# Editing a nanobody against a pPIWI-associating nuclease domain protein

The target is a predicted pPIWI-associating nuclease group 2 domain-containing protein from Alphaproteobacteria.

Target sequence, possibly a single domain: MATENQSRQRQIAEAVQAQEVTDTEAWSALDALSGNTVVDTVETFLEEIRIDGDAFSGPLTWYVLLRYGQGNVDQLNTSESFPGGFEGHFEDGRPVIDRMSVDVSSFYE

Starting nanobody, numbered sequentially along the chain: EVQLVESGGGLVQAGESLRLSCAASGSTSSIYVMGWYRQPPGKQREGVAAIFRRGKELYAESVKGRFAISKANAKNTVYLQMNSLRPEDTAVYYCKVDTIRGDYWGQGTQVTVSS

Modelled complex:
């Protein structure tokens, strides 16, 4: 049970890492922060991944590079991070990520 | 709609200072980044400095320690204090603001630094 749960949590984290960022719900919020936002990575928290039957969820941290420039001249960059989450389900024993969210409210404070 | 008016450019000698101003008017409550860009003669426009609504400041490496960006929220105005000016700082300087509805550019102000 514990070993199987840890294996499924790793499987979920790998599926989160494999997501195409621009296809996520989070992307529209991140893309709005700068003229050319790049997602460097997302951080998952293995022990915080919840599994309930075939459903799962967990927290994320988004690490992004905000780029403020015009065309190929881009000299103003900053690295930022924002909290978020994901939800998904198992389908035929494989994790499927249903949504990935981000909270960018701290940027607008 | 946001309109931007830059001022404060001019001709100065190397080592002198100038202060640019950019006043924003119109739908200014949605502005979340204000910044300065410059276009040197014969070159592409480049970033100089930006300030976030929350107060974080960004600088191009070539101007760190010499230029300072600031804002006056009550006036919707951003400033660029340019100290220790060099001939390579010669450019048209543009104000830009980023808003929820899109980005807006000023018309530009000429800064010329003679040796």
């Amino acid at each position: 049970m514990a070993t199987e749960n840890q294996s499924r949590q790793r499987q979920i984290a790998e599926a989160v890492q494999a997501q195409e960022v621009t296809d996520t719900e989070a992307w529209s919020a991140l893309d709005a922060l700068s003229g050319n936002t790049v997602v460097d990575t997302v951080e998952t928290f293995l022990e915080e991944i919840r599994i309930d039957g075939d459903a799962f969820s967990g927290p994320l941290t988004w690490y992004v590079l905000l780029r403020y420039g015009q065309g190929n001249v881009d000299q103003l960059n900053t690295s930022e991070s924002f909290p978020g989450g994901f939800e998904g389900h198992f389908e035929d024993g494989r994790p499927v990520i249903d949504r990935m969210s981000v909270d960018v409210s701290s940027f607008y404070e | 709609e946001v309109q931007l008016v830059e001022s404060g450019g001019g001709l100065v000698q190397a080592g002198e200072s100038l202060r640019l101003s950019c006043a924003a008017s119109g739908s200014t409550s949605s502005i979340y980044v204000m910044g300065w860009y410059r276009q040197p003669p014969g070159k592409q426009r480049e970033g100089v400095a930006a300030i976030f609504r929350r107060g974080k400041e960004l600088y191009a490496e070539s101007v760190k320690g010499r230029f300072a960006i600031s804002k006056a929220n009550a006036k919707n105005t951003v400033y660029l204090q340019m100290n220790s000016l060099r001939p390579e700082d010669t450019a048209v300087y543009y104000c830009k603001v980023d808003t929820i509805r899109g980005d807006y550019w000023g018309q530009g102000t000429q800064v010329t630094v003679s040796s």

Nothing here was measured in an experiment: all structures and effects on binding are computational predictions.

## The CDR2 edge and the target's helical patch

What does Y59W do to the starting design, our first reference? Binder Y59, in CDR2, only grazes target L76.

Predicted affinity is essentially unchanged, so the reference stays. W59 also just grazes that leucine, and the larger ring probably finds little to bury. Contacts appear elsewhere, from binder Y32 to target L33 and binder Y37 to target Y68, without evident benefit.

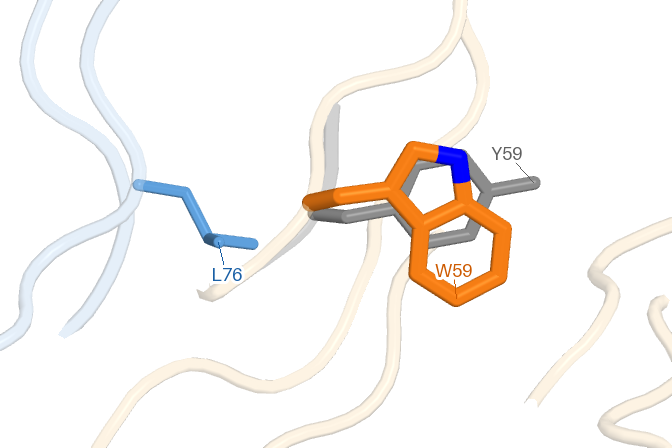
Y59W beside target L76, with the old side chain in gray, the new one in orange and target residues in blue. The close-ups each come from a single predicted structure, whose polar contacts are dashed; a bond that most other predictions lack is treated as absent in the text.

How does a mutant with Y32F and I100R fare? In CDR1, Y32 hydrogen-bonds to the backbone of target A32 and rests against target F107 and Y108. In CDR3, I100 has no lasting partner.

Predicted affinity increases, and this mutant becomes the reference. F32 gives up the hydrogen bond but adds target L33 to its aromatic neighbors, while R100 reaches target Y108. Binder Y37 also gains packing and a backbone hydrogen bond at target Y68. Better coverage of these helical residues may explain the gain, though this mutant cannot separate the two edits.

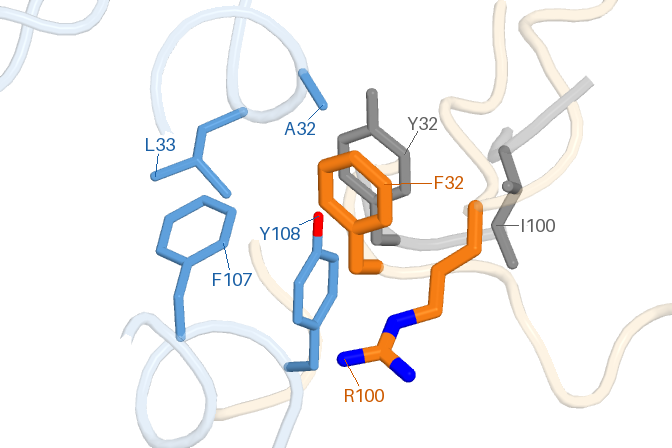
Y32F and I100R with target A32, L33, F107 and Y108.

What follows from F32L? The binder's phenylalanine spans target L33, F107 and Y108.

The mutant ranks lower and is dropped. L32 keeps both aromatic partners but loses target L33. Leucine is also hydrophobic, so the likely shortfall is in reach and flat surface.

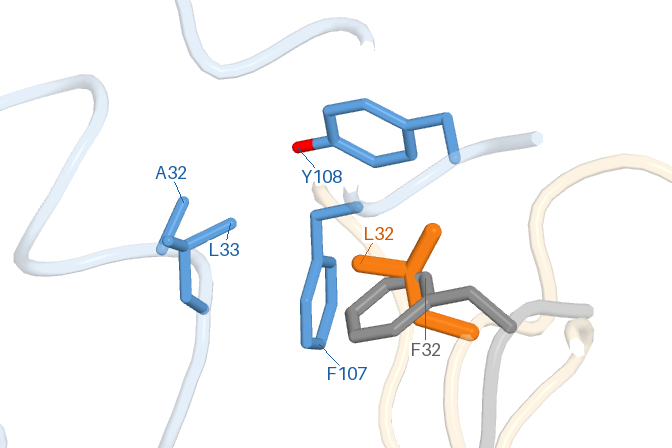
F32L with target A32, L33, F107 and Y108.

## Binder position 52 and the aromatics facing it

How does the same swap play out in CDR2, as F52L? Binder F52 lies against target Y68, T78 and F107.

Here predicted affinity increases, and L52 joins the reference. It retains target Y68 and F107 but leaves T78, and binder K56 loses its salt bridge to target E80. Lost contacts do not explain a gain; perhaps a compact side chain sits more comfortably between the target's rings.

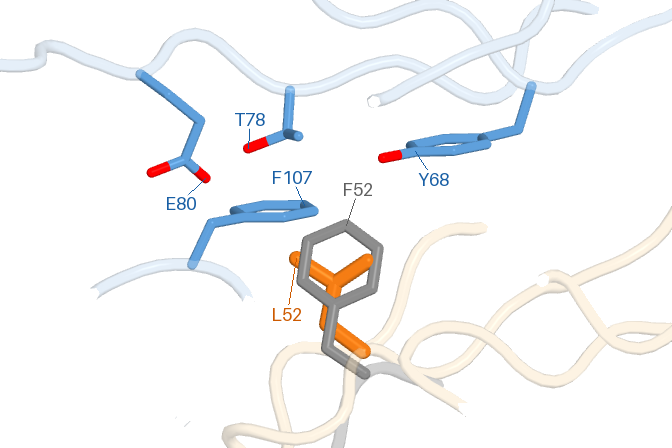
F52L with target Y68, T78, E80 and F107.

What happens with L52Y? The binder's leucine contacts target Y68 and F107.

Predicted affinity decreases sharply, so leucine stays. Y52 has the same partners and the salt bridge from binder K56 to target E80 returns, but binder L58 loses target N77. A rigid ring tipped with a hydroxyl may be too bulky and polar for this spot.

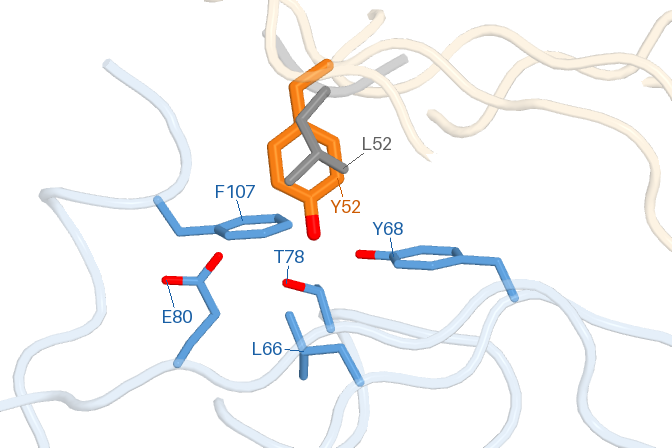
L52Y with target L66, Y68, T78, E80 and F107.

And L52M, which puts a flexible chain in leucine's place against target Y68 and F107?

This mutant ranks below the reference and is set aside. M52 keeps both partners and adds target T78, while binder R54 gains a hydrogen bond to the backbone of target S106. Again the contacts do not account for the result. Leucine's short, branched shape may simply fit better.

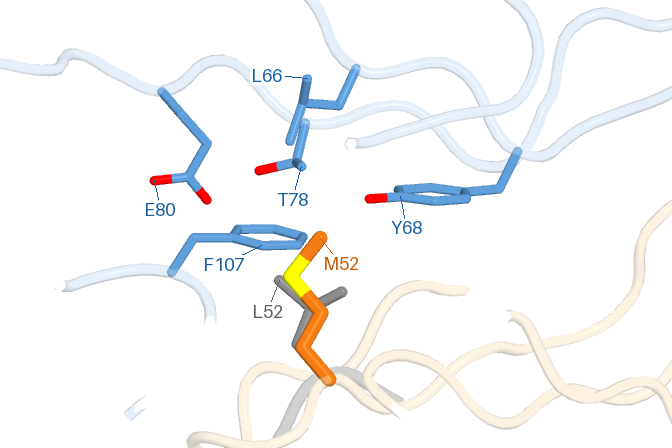
L52M with target L66, Y68, T78, E80 and F107.

## Around the target's C-terminal end

What is the effect of R100T? Binder R100 leans on target Y108.

The ranking holds level, and arginine stays. T100 still touches that tyrosine, and binder K56 regains its salt bridge to target E80. Neither length nor positive charge seems necessary at position 100.

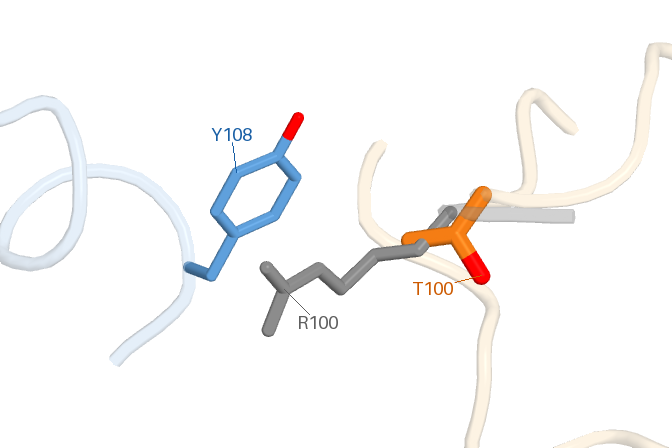
R100T beside target Y108.

How does R54K compare? Binder R54, in CDR2, forms a salt bridge with target E80.

Predicted affinity is about the same, leaving the reference in place. K54 instead hydrogen-bonds to the backbone of target S106 and lies along target E109, and binder A60 meets target Q75. The new partners plausibly make up for the lost salt bridge.

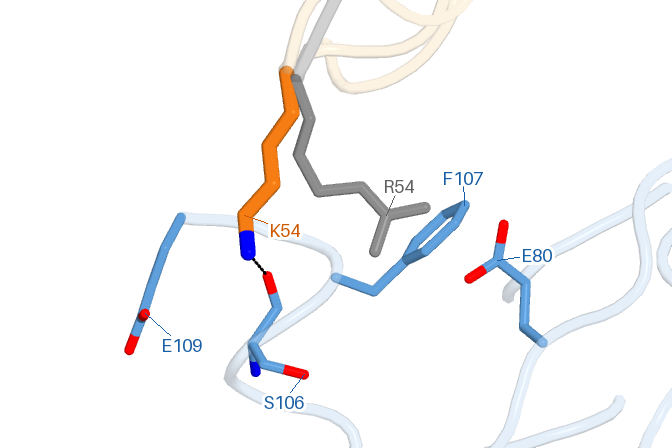
R54K with target E80, S106, F107 and E109.

## CDR3 and the target's loops

What comes of D98Y? Binder D98, in CDR3, only brushes target Y68.

The mutant ranks higher and becomes the reference. Y98 settles against target S34 and Y68. Binder V33 gains target F107, and the backbones of framework G47 and E61 hydrogen-bond to target N72 and Q75, respectively, although binder L52 loses target Y68. A larger side chain probably fills unused space, and removing a negative charge may help against this acidic target.

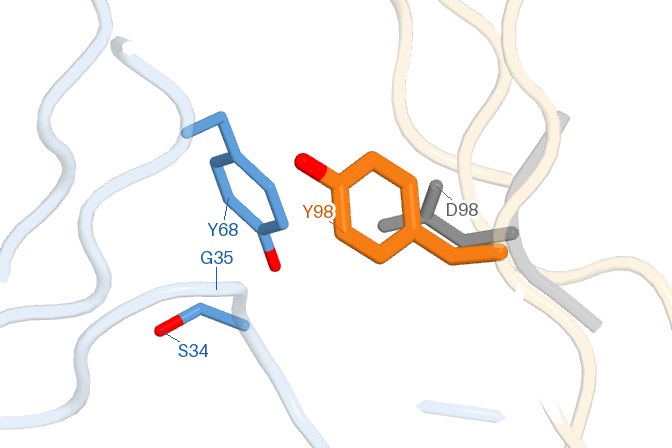
D98Y with target S34, G35 and Y68.

What about K96W, two residues away? Binder K96 makes only glancing contact with target Q70.

It ranks far lower and is discarded. W96 reaches target Y68, and binder K56 bridges to target E80. However, binder Y37 shifts from target Q70 to G69, binder G47 loses its bond to target N72, and binder V33 loses target F107. The bulky ring may disturb how the framework meets this target loop.

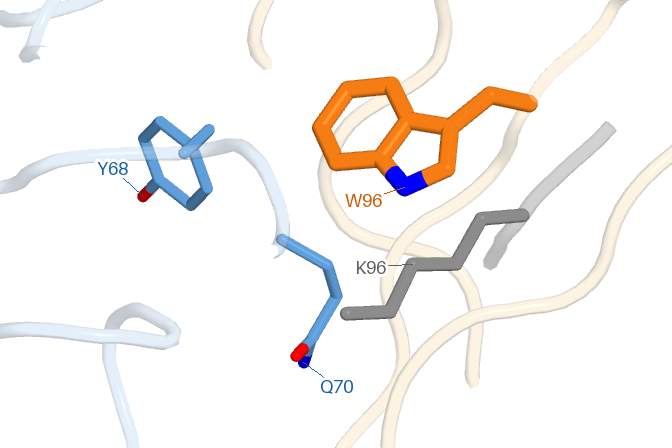
K96W with target Y68 and Q70.

## The target's strands, helices and neighboring loops

How do R54M and L58S perform together? Binder R54 pairs with target E80, while L58, also in CDR2, covers target Y68, L76, N77 and T78.

A large decrease in predicted affinity follows, and neither edit is kept. M54 merely skims target E109. S58 touches target L76 and hydrogen-bonds to the backbone of N77, but leaves Y68 and T78. Binder K56 and Y37 gain contacts, while V33, G47 and Y98 each lose one. Losing leucine's broad nonpolar cover is a plausible cause, but the lost charge may share the blame.

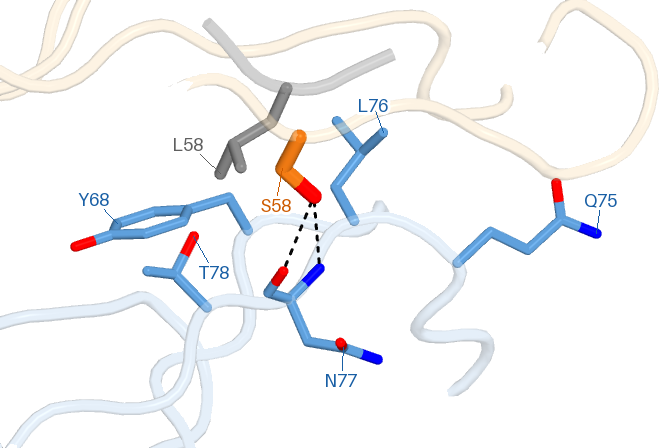
L58S with target Y68, Q75, L76, N77 and T78.

Where does the pair F32E and R54H land? Binder F32 contacts target L33, F107 and Y108, and binder R54 bridges to target E80.

It ranks lower, and the reference stands. E32 keeps the aromatics but loses target L33, while H54 turns to target E109, touching it and bonding to its backbone. Binder V33 and L52 both lose target F107. A carboxylate probably suits this hydrophobic patch poorly, though its effect is not isolated.

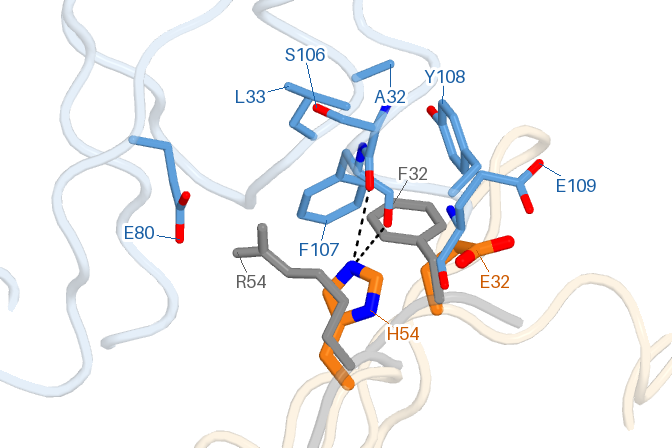
F32E and R54H with target A32, L33, E80, F107, Y108 and E109.

What results from F32W with K96D? Binder F32 sits on target L33, F107 and Y108, while K96 grazes target Q70.

Predicted affinity decreases steeply, and both edits are dropped. W32 misses target L33, and D96 has no stable partner. Binder Y37 again moves from target Q70 to G69, and binder G47 and E61 lose their backbone hydrogen bonds. An oversized ring, a reversed charge near an acidic target, or both could be responsible.

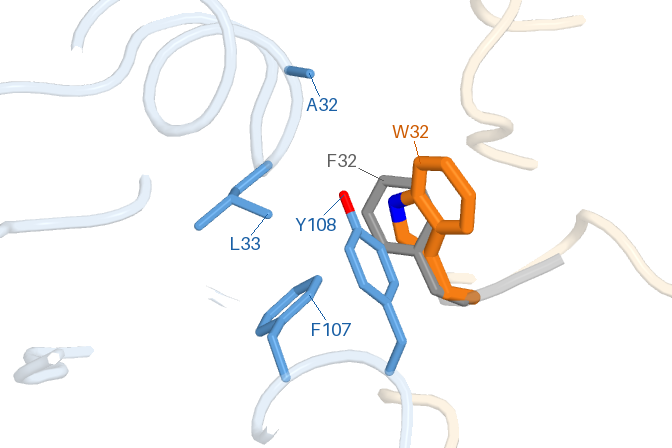
F32W with target A32, L33, F107 and Y108.

How does R53S combine with Y98Q? Binder R53, in CDR2, lies along target Y108 and E109 and hydrogen-bonds to the Y108 backbone. Binder Y98 contacts target S34 and Y68.

The reference is kept, as this mutant ranks lower. S53 bonds only to the backbone of target F107, and Q98 retains target Y68 but not S34. Binder L52 and K56 regain contacts, but the gains at V33, G47 and E61 that came with D98Y vanish. Both side chains shrink, so reduced coverage at either site may be the cause.

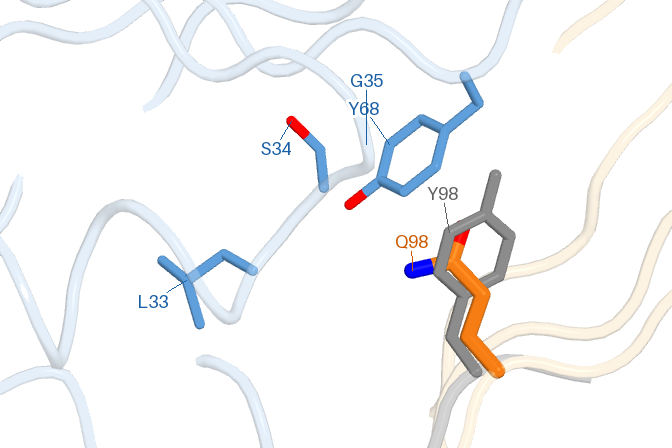
Y98Q with target L33, S34, G35 and Y68.

What does Y98R do on its own? The binder's tyrosine rests on target S34 and Y68.

The two designs rank about equally, and tyrosine stays. R98 keeps target S34 and trades Y68 for a hydrogen bond to the backbone of target A32. Binder L52 regains target Y68, while V33 loses target F107. Reaching the S34 region may matter more than having a ring.

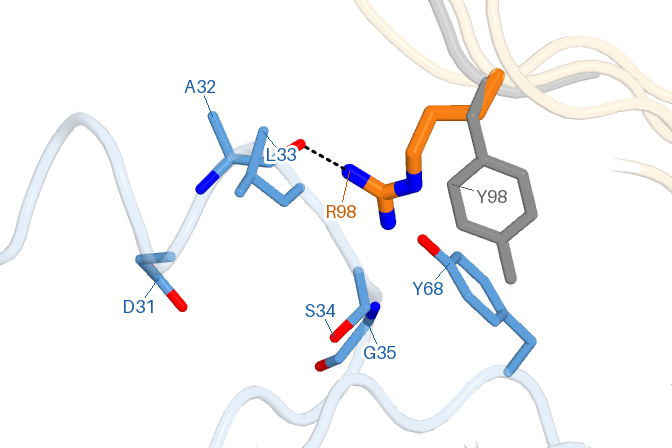
Y98R with target D31, A32, L33, S34, G35 and Y68.

What happens when V33P accompanies Y98W? Binder V33, in CDR1, touches target Y68 and F107, and binder Y98 touches target S34 and Y68.

The mutant ranks much lower and is not kept. Both new residues retain their partners, but binder F32 loses target L33 and F107. Proline's constrained backbone could displace its neighbor, or tryptophan could crowd the site; the pair cannot distinguish these.

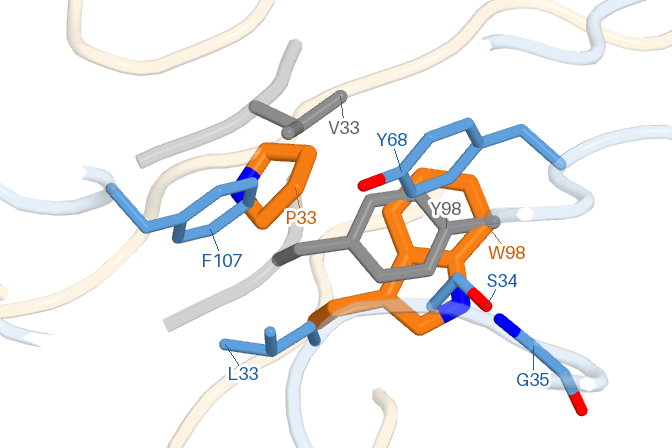
Y98W and V33P with target L33, S34, G35, Y68 and F107.

How does the charge reversal R53E turn out? Binder R53 runs along target Y108 and E109, bonding to the Y108 backbone.

Predicted affinity hardly moves, and arginine is retained. E53 only skims target F107, Y108 and E109. Arginine's contacts apparently add little, perhaps because solvent competes for them at the end of the target chain.

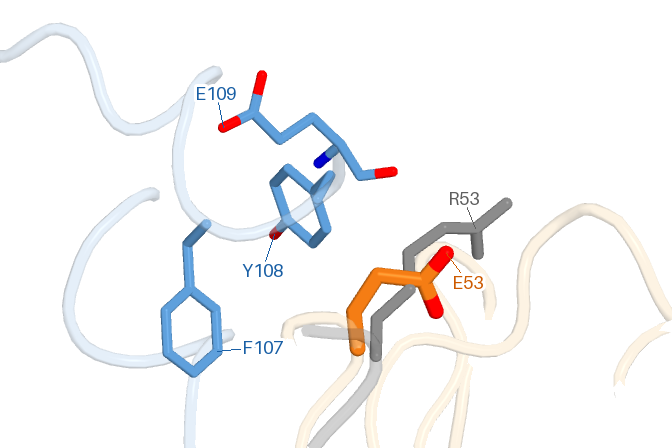
R53E with target F107, Y108 and E109.

What does L52R bring? In the current reference, binder L52 rests against target F107.

There is a large decrease in predicted affinity, so leucine remains. R52 keeps that contact and forms a salt bridge with target E80, while binder V33 loses target F107. The salt bridge probably cannot repay the cost of fitting a long, charged side chain into a nonpolar spot.

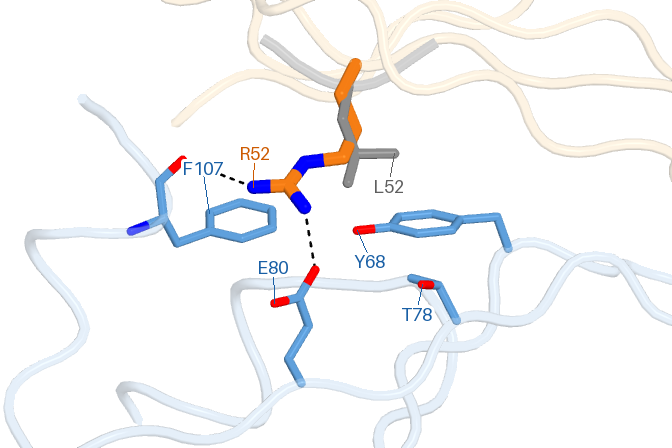
L52R with target Y68, T78, E80 and F107.

## What this target wants from a binder

The best design carries Y32F, F52L, D98Y and I100R. It ranks far higher than the start, and its interface is predicted with confidence.

Final sequence: EVQLVESGGGLVQAGESLRLSCAASGSTSSIFVMGWYRQPPGKQREGVAAILRRGKELYAESVKGRFAISKANAKNTVYLQMNSLRPEDTAVYYCKVYTRRGDYWGQGTQVTVSS

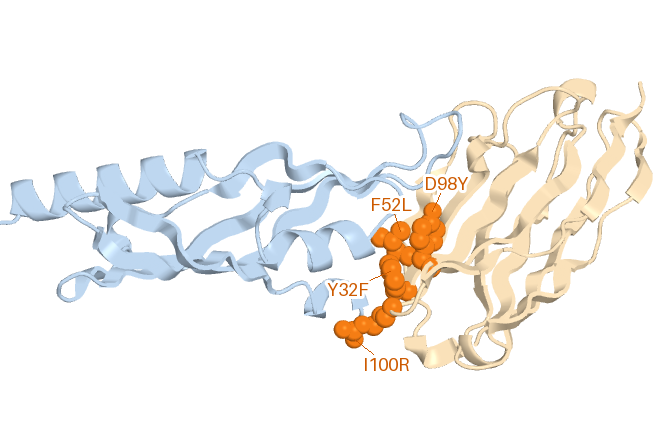
The final complex, with the target in pale blue, the binder in pale orange and side chains that differ from the start as orange spheres.

The predictions favor well-fitted nonpolar contact around target Y68, F107 and Y108. At binder position 32 they favor phenylalanine, which also reaches target L33. At 52 they favor leucine over phenylalanine, methionine and especially tyrosine or arginine. At 98, tyrosine or arginine serves, each reaching target S34.

Binder V33 and L58 also cover this surface and look worth keeping, though each was changed only alongside another edit. Both mutants that replace K96 rank far lower and disturb the framework's hold on the target loop from Y68 to N72, so lysine is the safer choice. Binder positions 53, 54, 59 and 100 each tolerate the single edit tried there.

Above all, the predictions argue against bulk or charge at position 52, a large ring at 96, and counting on an extra salt bridge to make up for a poor fit.